# Side chains at an antibody interface: an Fv against a DUF433 protein

The target was a DUF433 domain-containing protein from the Bacteroidota/Chlorobiota group, and the binder was an antibody Fv.

Target sequence: MMVDWRLHIETKPDRLYGKPVIINTRIPVNLILEKLASGDSMNDLLEAYPKLIKDDVIACLLFAADSVKNEVVLD

Starting design: VH: EVHLVESGGALVKPGGSLKLSCAASGFSVRKNLMSWVRQTPDKRLEWVATITPGIGNTYYPDSVKGQFTISRDNAKNTLYLQMSSLKSEDTAMYYCSIHIGPDKNYWGQGTSVTVSS VL: DVLMTQTPLSLPVSLGDQASISCKSSQSAQTDDGESLLEWYLQKPGQSPKLLVYKASNRASGVPDRFSGSGSGTDFTLKISRVEAEDLGTYYCFQIGPTDFAFGGGTKLEIK

This is the structural model for those sequences.
Amino acid sequence: MMVDWRLHIETKPDRLYGKPVIINTRIPVNLILEKLASGDSMNDLLEAYPKLIKDDVIACLLFAADSVKNEVVLD
Amino acid sequence: EVHLVESGGALVKPGGSLKLSCAASGFSVRKNLMSWVRQTPDKRLEWVATITPGIGNTYYPDSVKGQFTISRDNAKNTLYLQMSSLKSEDTAMYYCSIHIGPDKNYWGQGTSVTVSS
Amino acid sequence: DVLMTQTPLSLPVSLGDQASISCKSSQSAQTDDGESLLEWYLQKPGQSPKLLVYKASNRASGVPDRFSGSGSGTDFTLKISRVEAEDLGTYYCFQIGPTDFAFGGGTKLEIK
Repeated sequence: MMVDWRLHIETKPDRLYGKPVIINTRIPVNLILEKLASGDSMNDLLEAYPKLIKDDVIACLLFAADSVKNEVVLD
Repeated sequence: EVHLVESGGALVKPGGSLKLSCAASGFSVRKNLMSWVRQTPDKRLEWVATITPGIGNTYYPDSVKGQFTISRDNAKNTLYLQMSSLKSEDTAMYYCSIHIGPDKNYWGQGTSVTVSS
Repeated sequence: DVLMTQTPLSLPVSLGDQASISCKSSQSAQTDDGESLLEWYLQKPGQSPKLLVYKASNRASGVPDRFSGSGSGTDFTLKISRVEAEDLGTYYCFQIGPTDFAFGGGTKLEIK
């Protein structure tokens, strides 16, 4: 079963000027992705951010995949 | 470096429609908080639309909700404002603006909209 | 919608004077992280507005230190310690909320 990232990620102007965050938090999607890239495990993230659940972290990956799929380089 | 250039302002009759454009360079319209703000002849500033980065959630004040639609075209790096059912109180200079984080925001030069018989 | 009340509407000064502009919001500008999303702008004649202060008290890059913002919640102040000719124009406060934004009515800073 695939996580629907739209249920886990939101944008609101007063949260980091509209950057994508985990719903009802100020945890930016890019921070989660960067921590995964630097070697943090799923368990490391869930312990560091008690508000997160596993599907929130999976949603960050799926959001990034969706974003890259539709991206056109303009420069 | 960061440049915003509005266009599409015109004289229109009441009840008419108009689509404004904001061509952006030096940054991505998809990646930043983008807004339309108008300045009425009495020099008051009024926010009229915002679109969030990434997902693109849109927000409007009650005064224009249902009448204005903000959108963007990422391939053209352009922000739009579709205006319909225009009234005389919509007469203003329309600016697009960007917040690149908390400490950097920029405005274009504006495009003039006049709604008159 | 948020209402921002900005006073005074006109502020005549002599060069070198201190100037003070007040902005009061109908809703707290404070977010759940304790910051107040309140900005100050200067619009010089014939120009678009330019950012002076963000998050109530932080000067934008290139803004002289004679400008200082203060306040939190609903009450905010912009002070200019020594007004210079390039400071003349119209000042606006601006609040970013969760679903809406609001400007103050403006304060015209002009020579006596």

All structures and binding outcomes here were computed, and none came from experiment. The prefixes H: and L: mark the heavy and light chains, each numbered sequentially, and unprefixed residues belong to the target.

The starting Fv sat over the target's loop from Pro13 to Gly18. H:Leu33 and L:Ile96 lay against both Pro13 and Tyr17, while CDR-H2 ran along the preceding strand and hydrogen-bonded to Thr11. Toward the edges, H:Arg30 formed a salt bridge with Glu71, and L:Asp32 and L:Asp33 paired with Arg26. Each design was built from and compared with the reference, meaning the best design so far.

## 1. Position L:39

L:p.Glu39Asp shortened an acidic CDR-L1 residue that only grazed Tyr17. The replacement was predicted to be neutral, and the starting design remained the reference. The aspartate had no stable target contact, although H:Ile55 now reached Phe63 and L:Ile96 reached Asp14. The glutamate's marginal contact had probably contributed little.

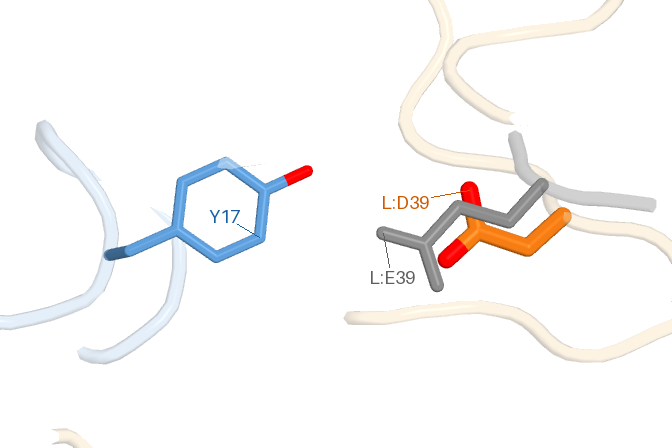
L:p.Glu39Asp beside Tyr17, with the old side chain gray, the new one orange and target residues blue, as in all the close-ups. Only one of the repeated predictions is pictured each time, with dashes for its possible hydrogen bonds; a bond that most other predictions lack is treated as absent in the text.

## 2. Positions H:55, L:32 and L:101

H:p.Ile55Gln altered a residue lying against Trp5, Ile9, Glu10 and Thr11. With it came L:p.Asp32Tyr, at a salt bridge to Arg26, and L:p.Phe101Tyr, at a contact with Pro13. This design was a poorer predicted binder and was dropped. It could not be placed reliably on the target. A polar amide on a largely hydrophobic patch and a lost charge pair were both plausible causes.

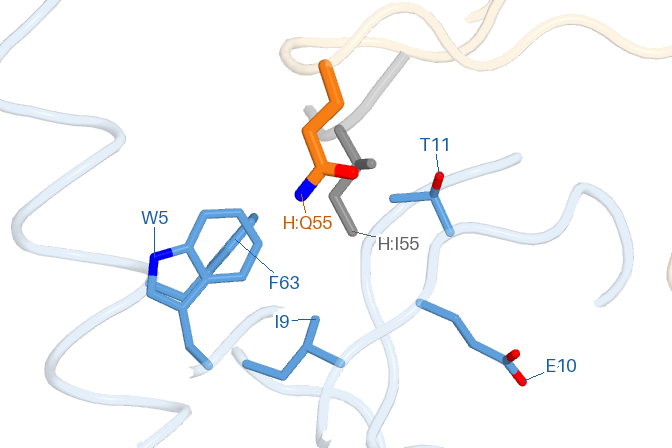
H:p.Ile55Gln with Trp5, Ile9, Glu10, Thr11 and Phe63.

## 3. Position H:30

H:p.Arg30Gly removed the CDR-H1 side chain that paired with Glu71. Predicted affinity hardly moved, so the reference stood. The glycine made no lasting contact, and the hydrogen bond from L:Thr31 to Arg26 also disappeared. Exposed salt bridges often add little because water competes for both charges, which may have applied here.

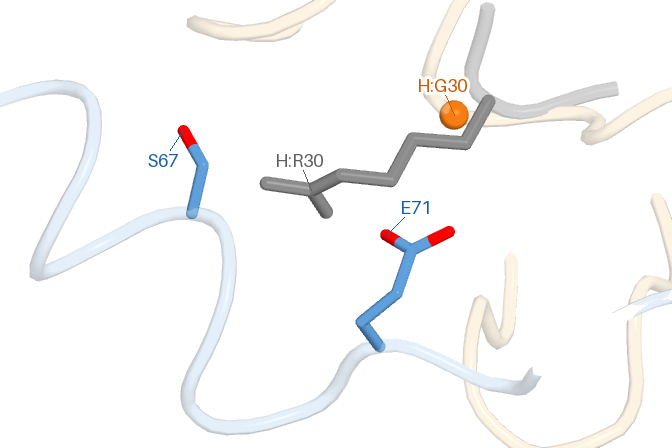
H:p.Arg30Gly near Ser67 and Glu71.

## 4. Positions H:33, H:59, L:31 and L:101

H:p.Leu33Phe enlarged a residue touching Pro13 and Tyr17, and H:p.Tyr59Trp enlarged one that met Pro13 and bonded to the Thr11 backbone. L:p.Thr31Tyr changed a hydrogen-bond partner of Arg26, and L:p.Phe101Leu another neighbor of Pro13. The design scored below the reference and was set aside. Its binding mode was uncertain, although crowding from the larger rings was one possible explanation.

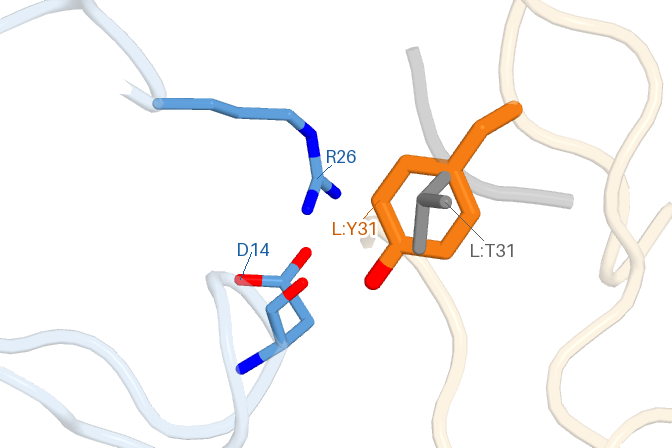
L:p.Thr31Tyr near Asp14 and Arg26, with the variant laid onto the earlier design's pose.

## 5. Positions H:28, H:33, H:55 and H:104

H:p.Leu33Met changed the contact with Pro13 and Tyr17, and H:p.Ile55Gly removed the side chain beside Trp5 and the strand. H:p.Ser28Thr and H:p.Lys104Ile affected residues with no regular target partner. Predicted affinity fell sharply, and none of the replacements was kept. No dependable complex emerged. Emptying the space at H:55 could have cost hydrophobic burial, but that change was not isolated.

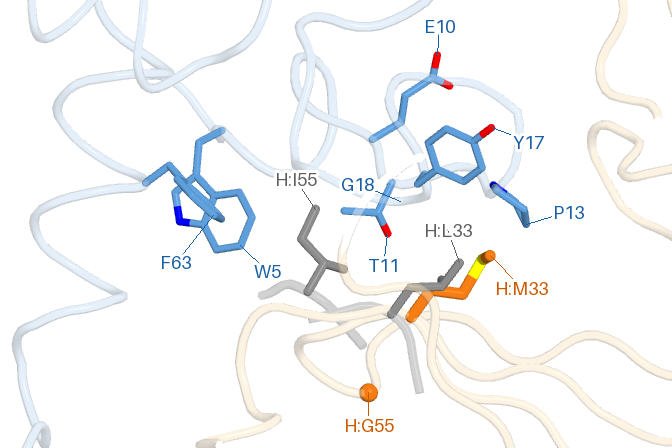
H:p.Leu33Met and H:p.Ile55Gly with Trp5, Glu10, Thr11, Pro13, Tyr17, Gly18 and Phe63.

## 6. Position L:31

L:p.Thr31Ala removed the CDR-L1 hydroxyl that hydrogen-bonded to Arg26. The design scored level with the reference, which was retained. The alanine merely brushed Asp14. The bond appeared dispensable, perhaps because the neighboring aspartates already engaged Arg26.

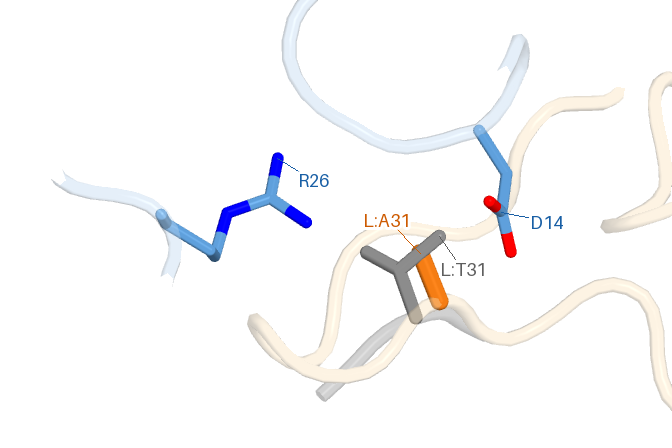
L:p.Thr31Ala near Asp14 and Arg26.

## 7. Positions H:30, H:57, H:101 and L:101

H:p.Arg30Ile removed the charge facing Glu71, and H:p.Asn57Ser shortened a residue hydrogen-bonded to Thr11. H:p.Gly101Pro stiffened CDR-H3 where it skimmed Tyr17, and L:p.Phe101Tyr added a hydroxyl beside Pro13. The set was predicted to be deleterious and was discarded. The Fv's placement was unresolved. Since design 3 had tolerated losing the arginine, the missing salt bridge alone was an unlikely explanation.

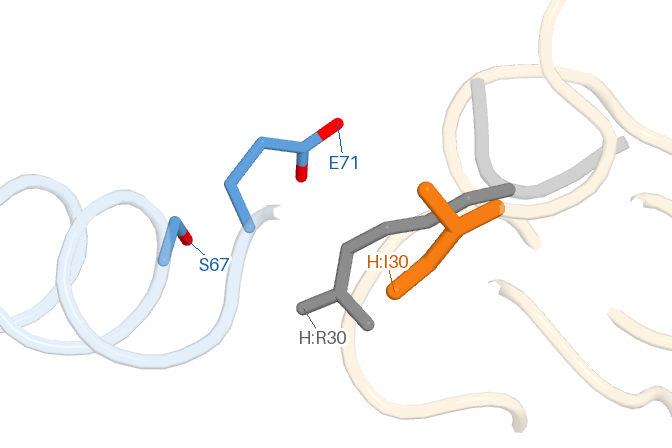
H:p.Arg30Ile near Ser67 and Glu71, with the variant laid onto the earlier design's pose.

## 8. Position H:54

H:p.Gly54Phe put an aromatic ring on a CDR-H2 residue that had no consistent target contact. This design was a better predicted binder and became the reference. The ring settled against Pro20 and Phe63, while H:Asn57 lost a hydrogen bond to Thr11 and L:Pro98 drew back from Asp14. Covering unused hydrophobic surface probably outweighed those losses. As the only replacement, it could be credited with the gain.

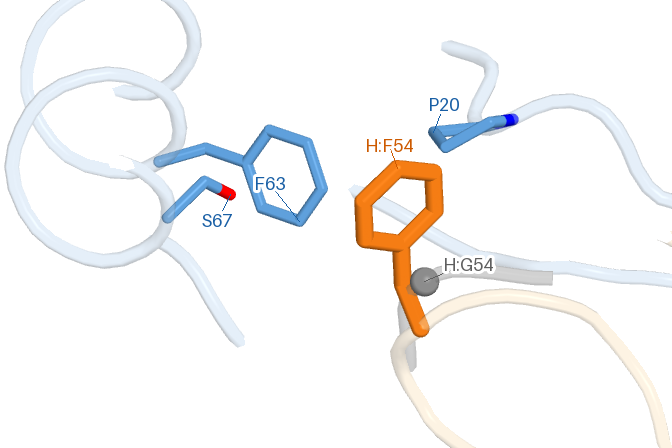
H:p.Gly54Phe with Pro20, Phe63 and Ser67.

## 9. Positions H:33, H:53, L:97 and L:101

H:p.Leu33Gly and H:p.Pro53Gly stripped side chains from the contacts with Pro13 and Tyr17 and with Gly18, respectively. L:p.Gly97His changed a residue at the fringe of Pro13 and Asp14, and L:p.Phe101Leu one resting on Pro13. Predicted affinity fell, leaving design 8 as the reference.

H:Gly33 kept only a faint contact with Tyr17, L:His97 remained marginal, and L:Leu101 still met Pro13. Hydrogen bonds appeared between the H:Gly53 and Gly18 backbones, from H:Arg30 to the Ser67 backbone, and from H:Asn32 to Lys19. However, H:Thr52 shifted from Pro13 toward Lys12, and L:Leu37 lost touch with Tyr17. The added bonds apparently could not repay looser central packing.

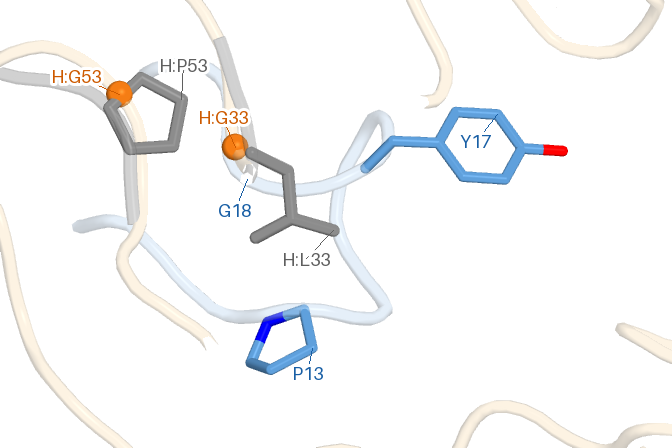
H:p.Pro53Gly and H:p.Leu33Gly with Pro13, Tyr17 and Gly18.

## 10. Positions H:55, H:101 and H:102

H:p.Ile55Met changed the residue covering Trp5, Ile9, Glu10 and Thr11. In CDR-H3, H:p.Gly101Glu and H:p.Pro102Ala altered residues that touched Tyr17 lightly and more fully, respectively. The combination was predicted to be beneficial and was adopted as the reference.

The methionine kept the isoleucine's partners and the alanine still met Tyr17, although L:Leu37 lost its contact with that ring. The glutamate formed a salt bridge with Lys19. This new charge pair was an attractive explanation, but its share could not be separated from the others.

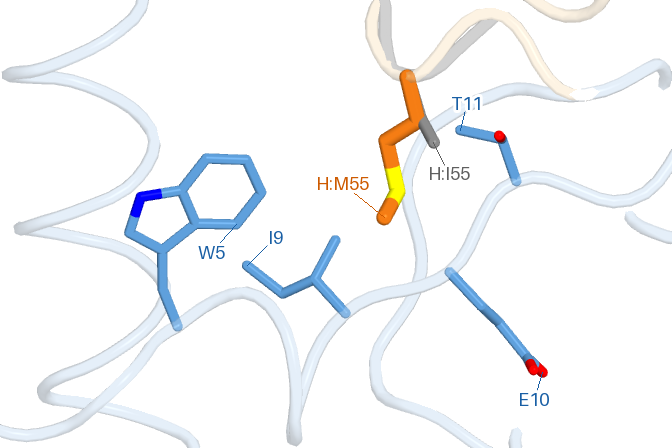
H:p.Ile55Met with Trp5, Ile9, Glu10 and Thr11.

## 11. Positions H:52, L:37, L:39 and L:98

H:p.Thr52Val removed a hydroxyl from a residue that hydrogen-bonded to Thr11 and nestled against Thr11 and Pro13. L:p.Leu37Lys changed a contact with Asp14, while L:p.Glu39Gln and L:p.Pro98Lys changed slight contacts with Tyr17 and with Pro13 and Asp14, respectively. The design scored far below the reference and was rejected. No trustworthy pose was obtained. Valine matches threonine's shape without its hydrogen bonding, which may have mattered, as may the added positive charges.

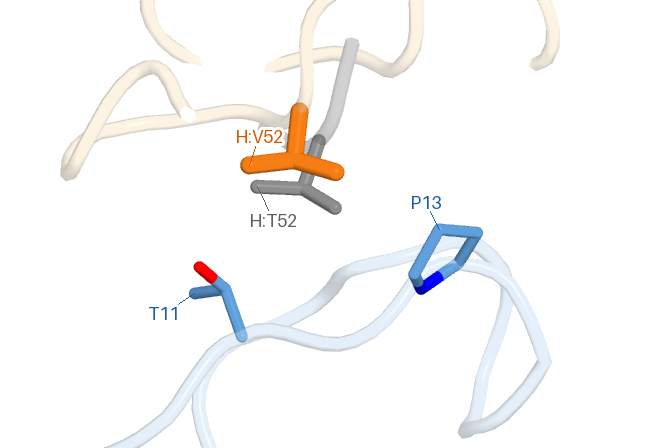
H:p.Thr52Val with Thr11 and Pro13.

## 12. Positions H:52, H:102, L:39 and L:96

H:p.Thr52Tyr placed a large ring at the contact with Thr11 and Pro13. H:p.Ala102Val, L:p.Glu39Leu and L:p.Ile96Phe changed residues bordering Tyr17, the last also touching Pro13. The result was a much poorer predicted binder, and design 10 remained the reference. The complex was too uncertain to interpret, though added bulk around the target loop might have prevented a close fit.

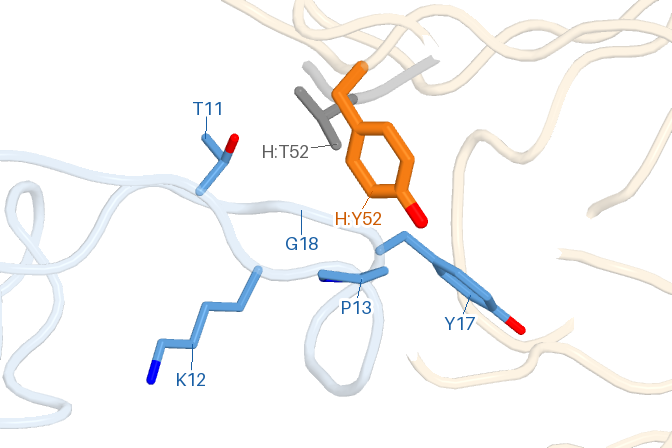
H:p.Thr52Tyr with Thr11, Lys12, Pro13, Tyr17 and Gly18.

## 13. Positions H:33, H:59, L:37 and L:98

H:p.Leu33Gln made the contact with Pro13 and Tyr17 polar, and H:p.Tyr59Leu took a ring away from Pro13. L:p.Leu37Val shortened a neighbor of Asp14, and L:p.Pro98Ile altered a residue just reaching Pro13 and Asp14. Predicted affinity fell steeply, so the reference was unchanged. The Fv found no well-defined position. Every design that replaced H:Leu33 had fared worse, suggesting that leucine suited this site, though it was never changed alone.

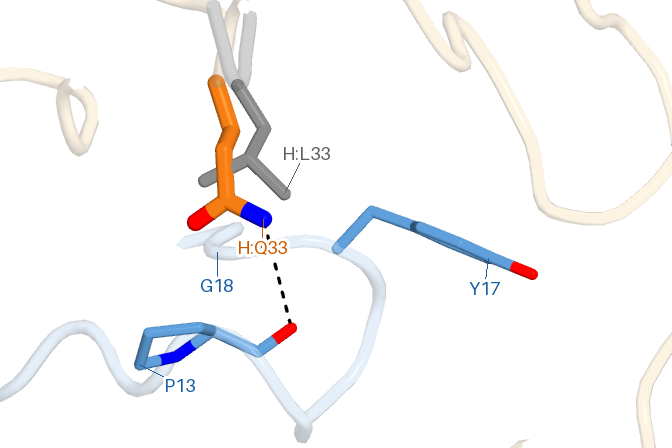
H:p.Leu33Gln with Pro13, Tyr17 and Gly18.

## 14. Positions H:52, H:102 and L:31

H:p.Thr52Asn offered a different polar group to Thr11 and Pro13. H:p.Ala102Met lengthened a contact with Tyr17, and L:p.Thr31Asn changed the hydrogen-bond partner of Arg26. Together they were predicted to be strongly deleterious and were not kept. The modelled arrangement was again unreliable. Valine, tyrosine and asparagine at H:52 had all accompanied large losses, hinting that threonine's compact shape and hydroxyl both mattered, although other replacements were always present.

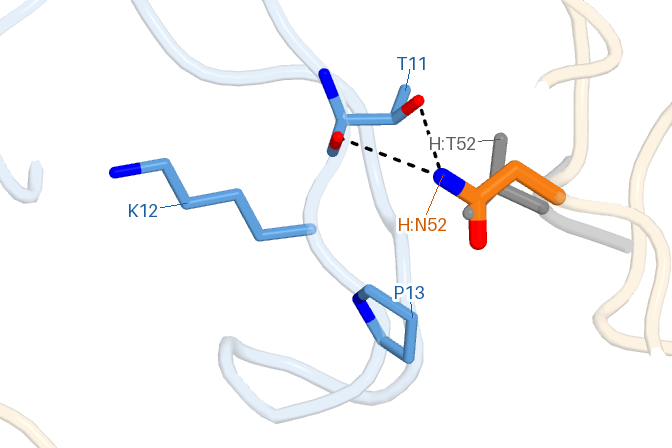
H:p.Thr52Asn with Thr11, Lys12 and Pro13.

## 15. Position L:101

L:p.Phe101Ser exchanged the CDR-L3 ring resting on Pro13 for a small polar group. Predicted affinity was about the same, and the phenylalanine stayed in the reference. The serine made no persistent contact, while L:Pro98 moved against Asp14. The ring therefore seemed unnecessary, making its loss alone a weak explanation for designs 2, 4, 7 and 9.

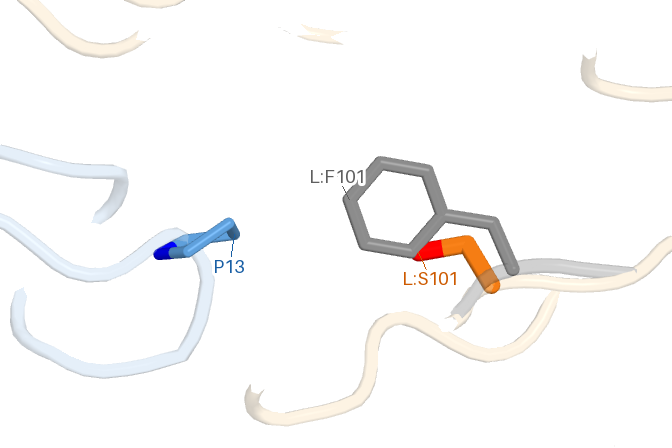
L:p.Phe101Ser beside Pro13.

## 16. Positions H:99, H:104, L:35 and L:100

H:p.His99Arg changed a CDR-H3 residue lying against Tyr17. H:p.Lys104Met, L:p.Glu35Asp and L:p.Asp100Thr involved residues without stable target contacts. This design scored above the reference and replaced it.

The arginine also lay against Tyr17, and the other new residues still lacked target partners. L:Lys55 gained a contact with Tyr17, L:Ile96 reached Asp14, and L:Thr31 traded its hydrogen bond for packing against Arg26. Positive side chains can interact favorably with aromatic rings, which may have helped, but indirect effects of the other replacements remained possible.

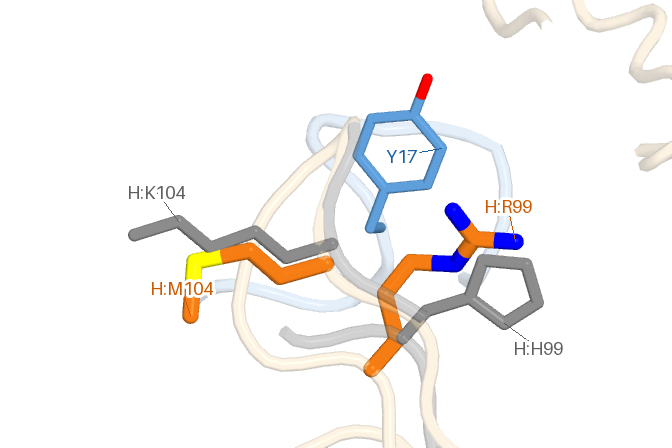
H:p.His99Arg and H:p.Lys104Met, shown with Tyr17.

## 17. Positions H:27, L:37 and L:39

H:p.Phe27Leu changed a CDR-H1 residue with no steady partner on the target. L:p.Leu37Phe enlarged the contact with Asp14, and L:p.Glu39Asp shortened the residue grazing Tyr17. The design was a poorer predicted binder and was not carried forward.

L:Phe37 touched both Asp14 and Tyr17, whereas H:Leu27 and L:Asp39 made no lasting contact. Meanwhile, L:Thr31 slipped from Arg26 and L:Ile96 from Asp14. Because L:p.Glu39Asp had been neutral in design 1, crowding by the new ring or altered support for CDR-H1 seemed likelier causes.

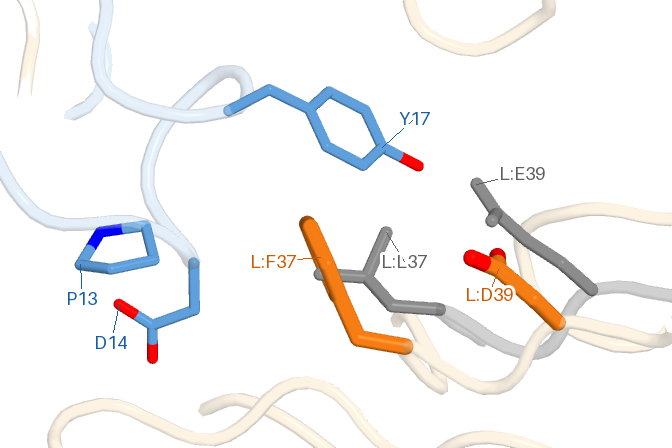
L:p.Leu37Phe and L:p.Glu39Asp with Pro13, Asp14 and Tyr17.

## What this target wants from a binder

Design 16 was the best overall and a far better predicted binder than the start, with a moderately confident modelled interface. It carried H:p.Gly54Phe, H:p.Ile55Met, H:p.His99Arg, H:p.Gly101Glu, H:p.Pro102Ala, H:p.Lys104Met, L:p.Glu35Asp and L:p.Asp100Thr.

Final design: VH: EVHLVESGGALVKPGGSLKLSCAASGFSVRKNLMSWVRQTPDKRLEWVATITPFMGNTYYPDSVKGQFTISRDNAKNTLYLQMSSLKSEDTAMYYCSIRIEADMNYWGQGTSVTVSS VL: DVLMTQTPLSLPVSLGDQASISCKSSQSAQTDDGDSLLEWYLQKPGQSPKLLVYKASNRASGVPDRFSGSGSGTDFTLKISRVEAEDLGTYYCFQIGPTTFAFGGGTKLEIK

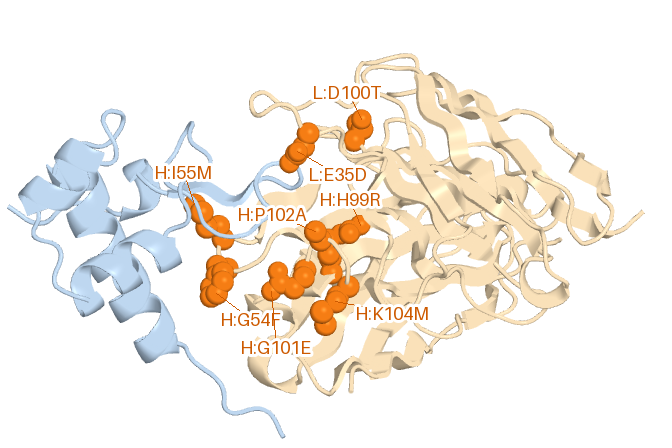
The whole final complex, with the target pale blue, the binder pale orange and side chains that differ from the start as orange spheres.

The predictions favored close packing around Pro13 and Tyr17, supplied by aliphatic side chains at H:33 and L:96, with H:Arg99 and a small residue at H:102 beside the tyrosine. In CDR-H2, they favored a threonine at H:52 bonded to Thr11, an aromatic ring at H:54 against Pro20 and Phe63, and a hydrophobic chain at H:55 near Trp5 and Ile9. Of these, only the ring's benefit was shown in isolation.

The best model also paired H:Glu101 with Lys19, H:Lys31 with Glu71, and the aspartates at L:32 and L:33 with Arg26, the former reaching Arg15 too. By contrast, H:30, L:31, L:39 and L:101 each tolerated a smaller residue.

The predictions disfavored combinations that replaced H:Thr52 or H:Leu33, put glutamine or glycine at H:55, or crowded the central loop with new rings. Extra hydrogen bonds did not rescue a design whose central packing had loosened.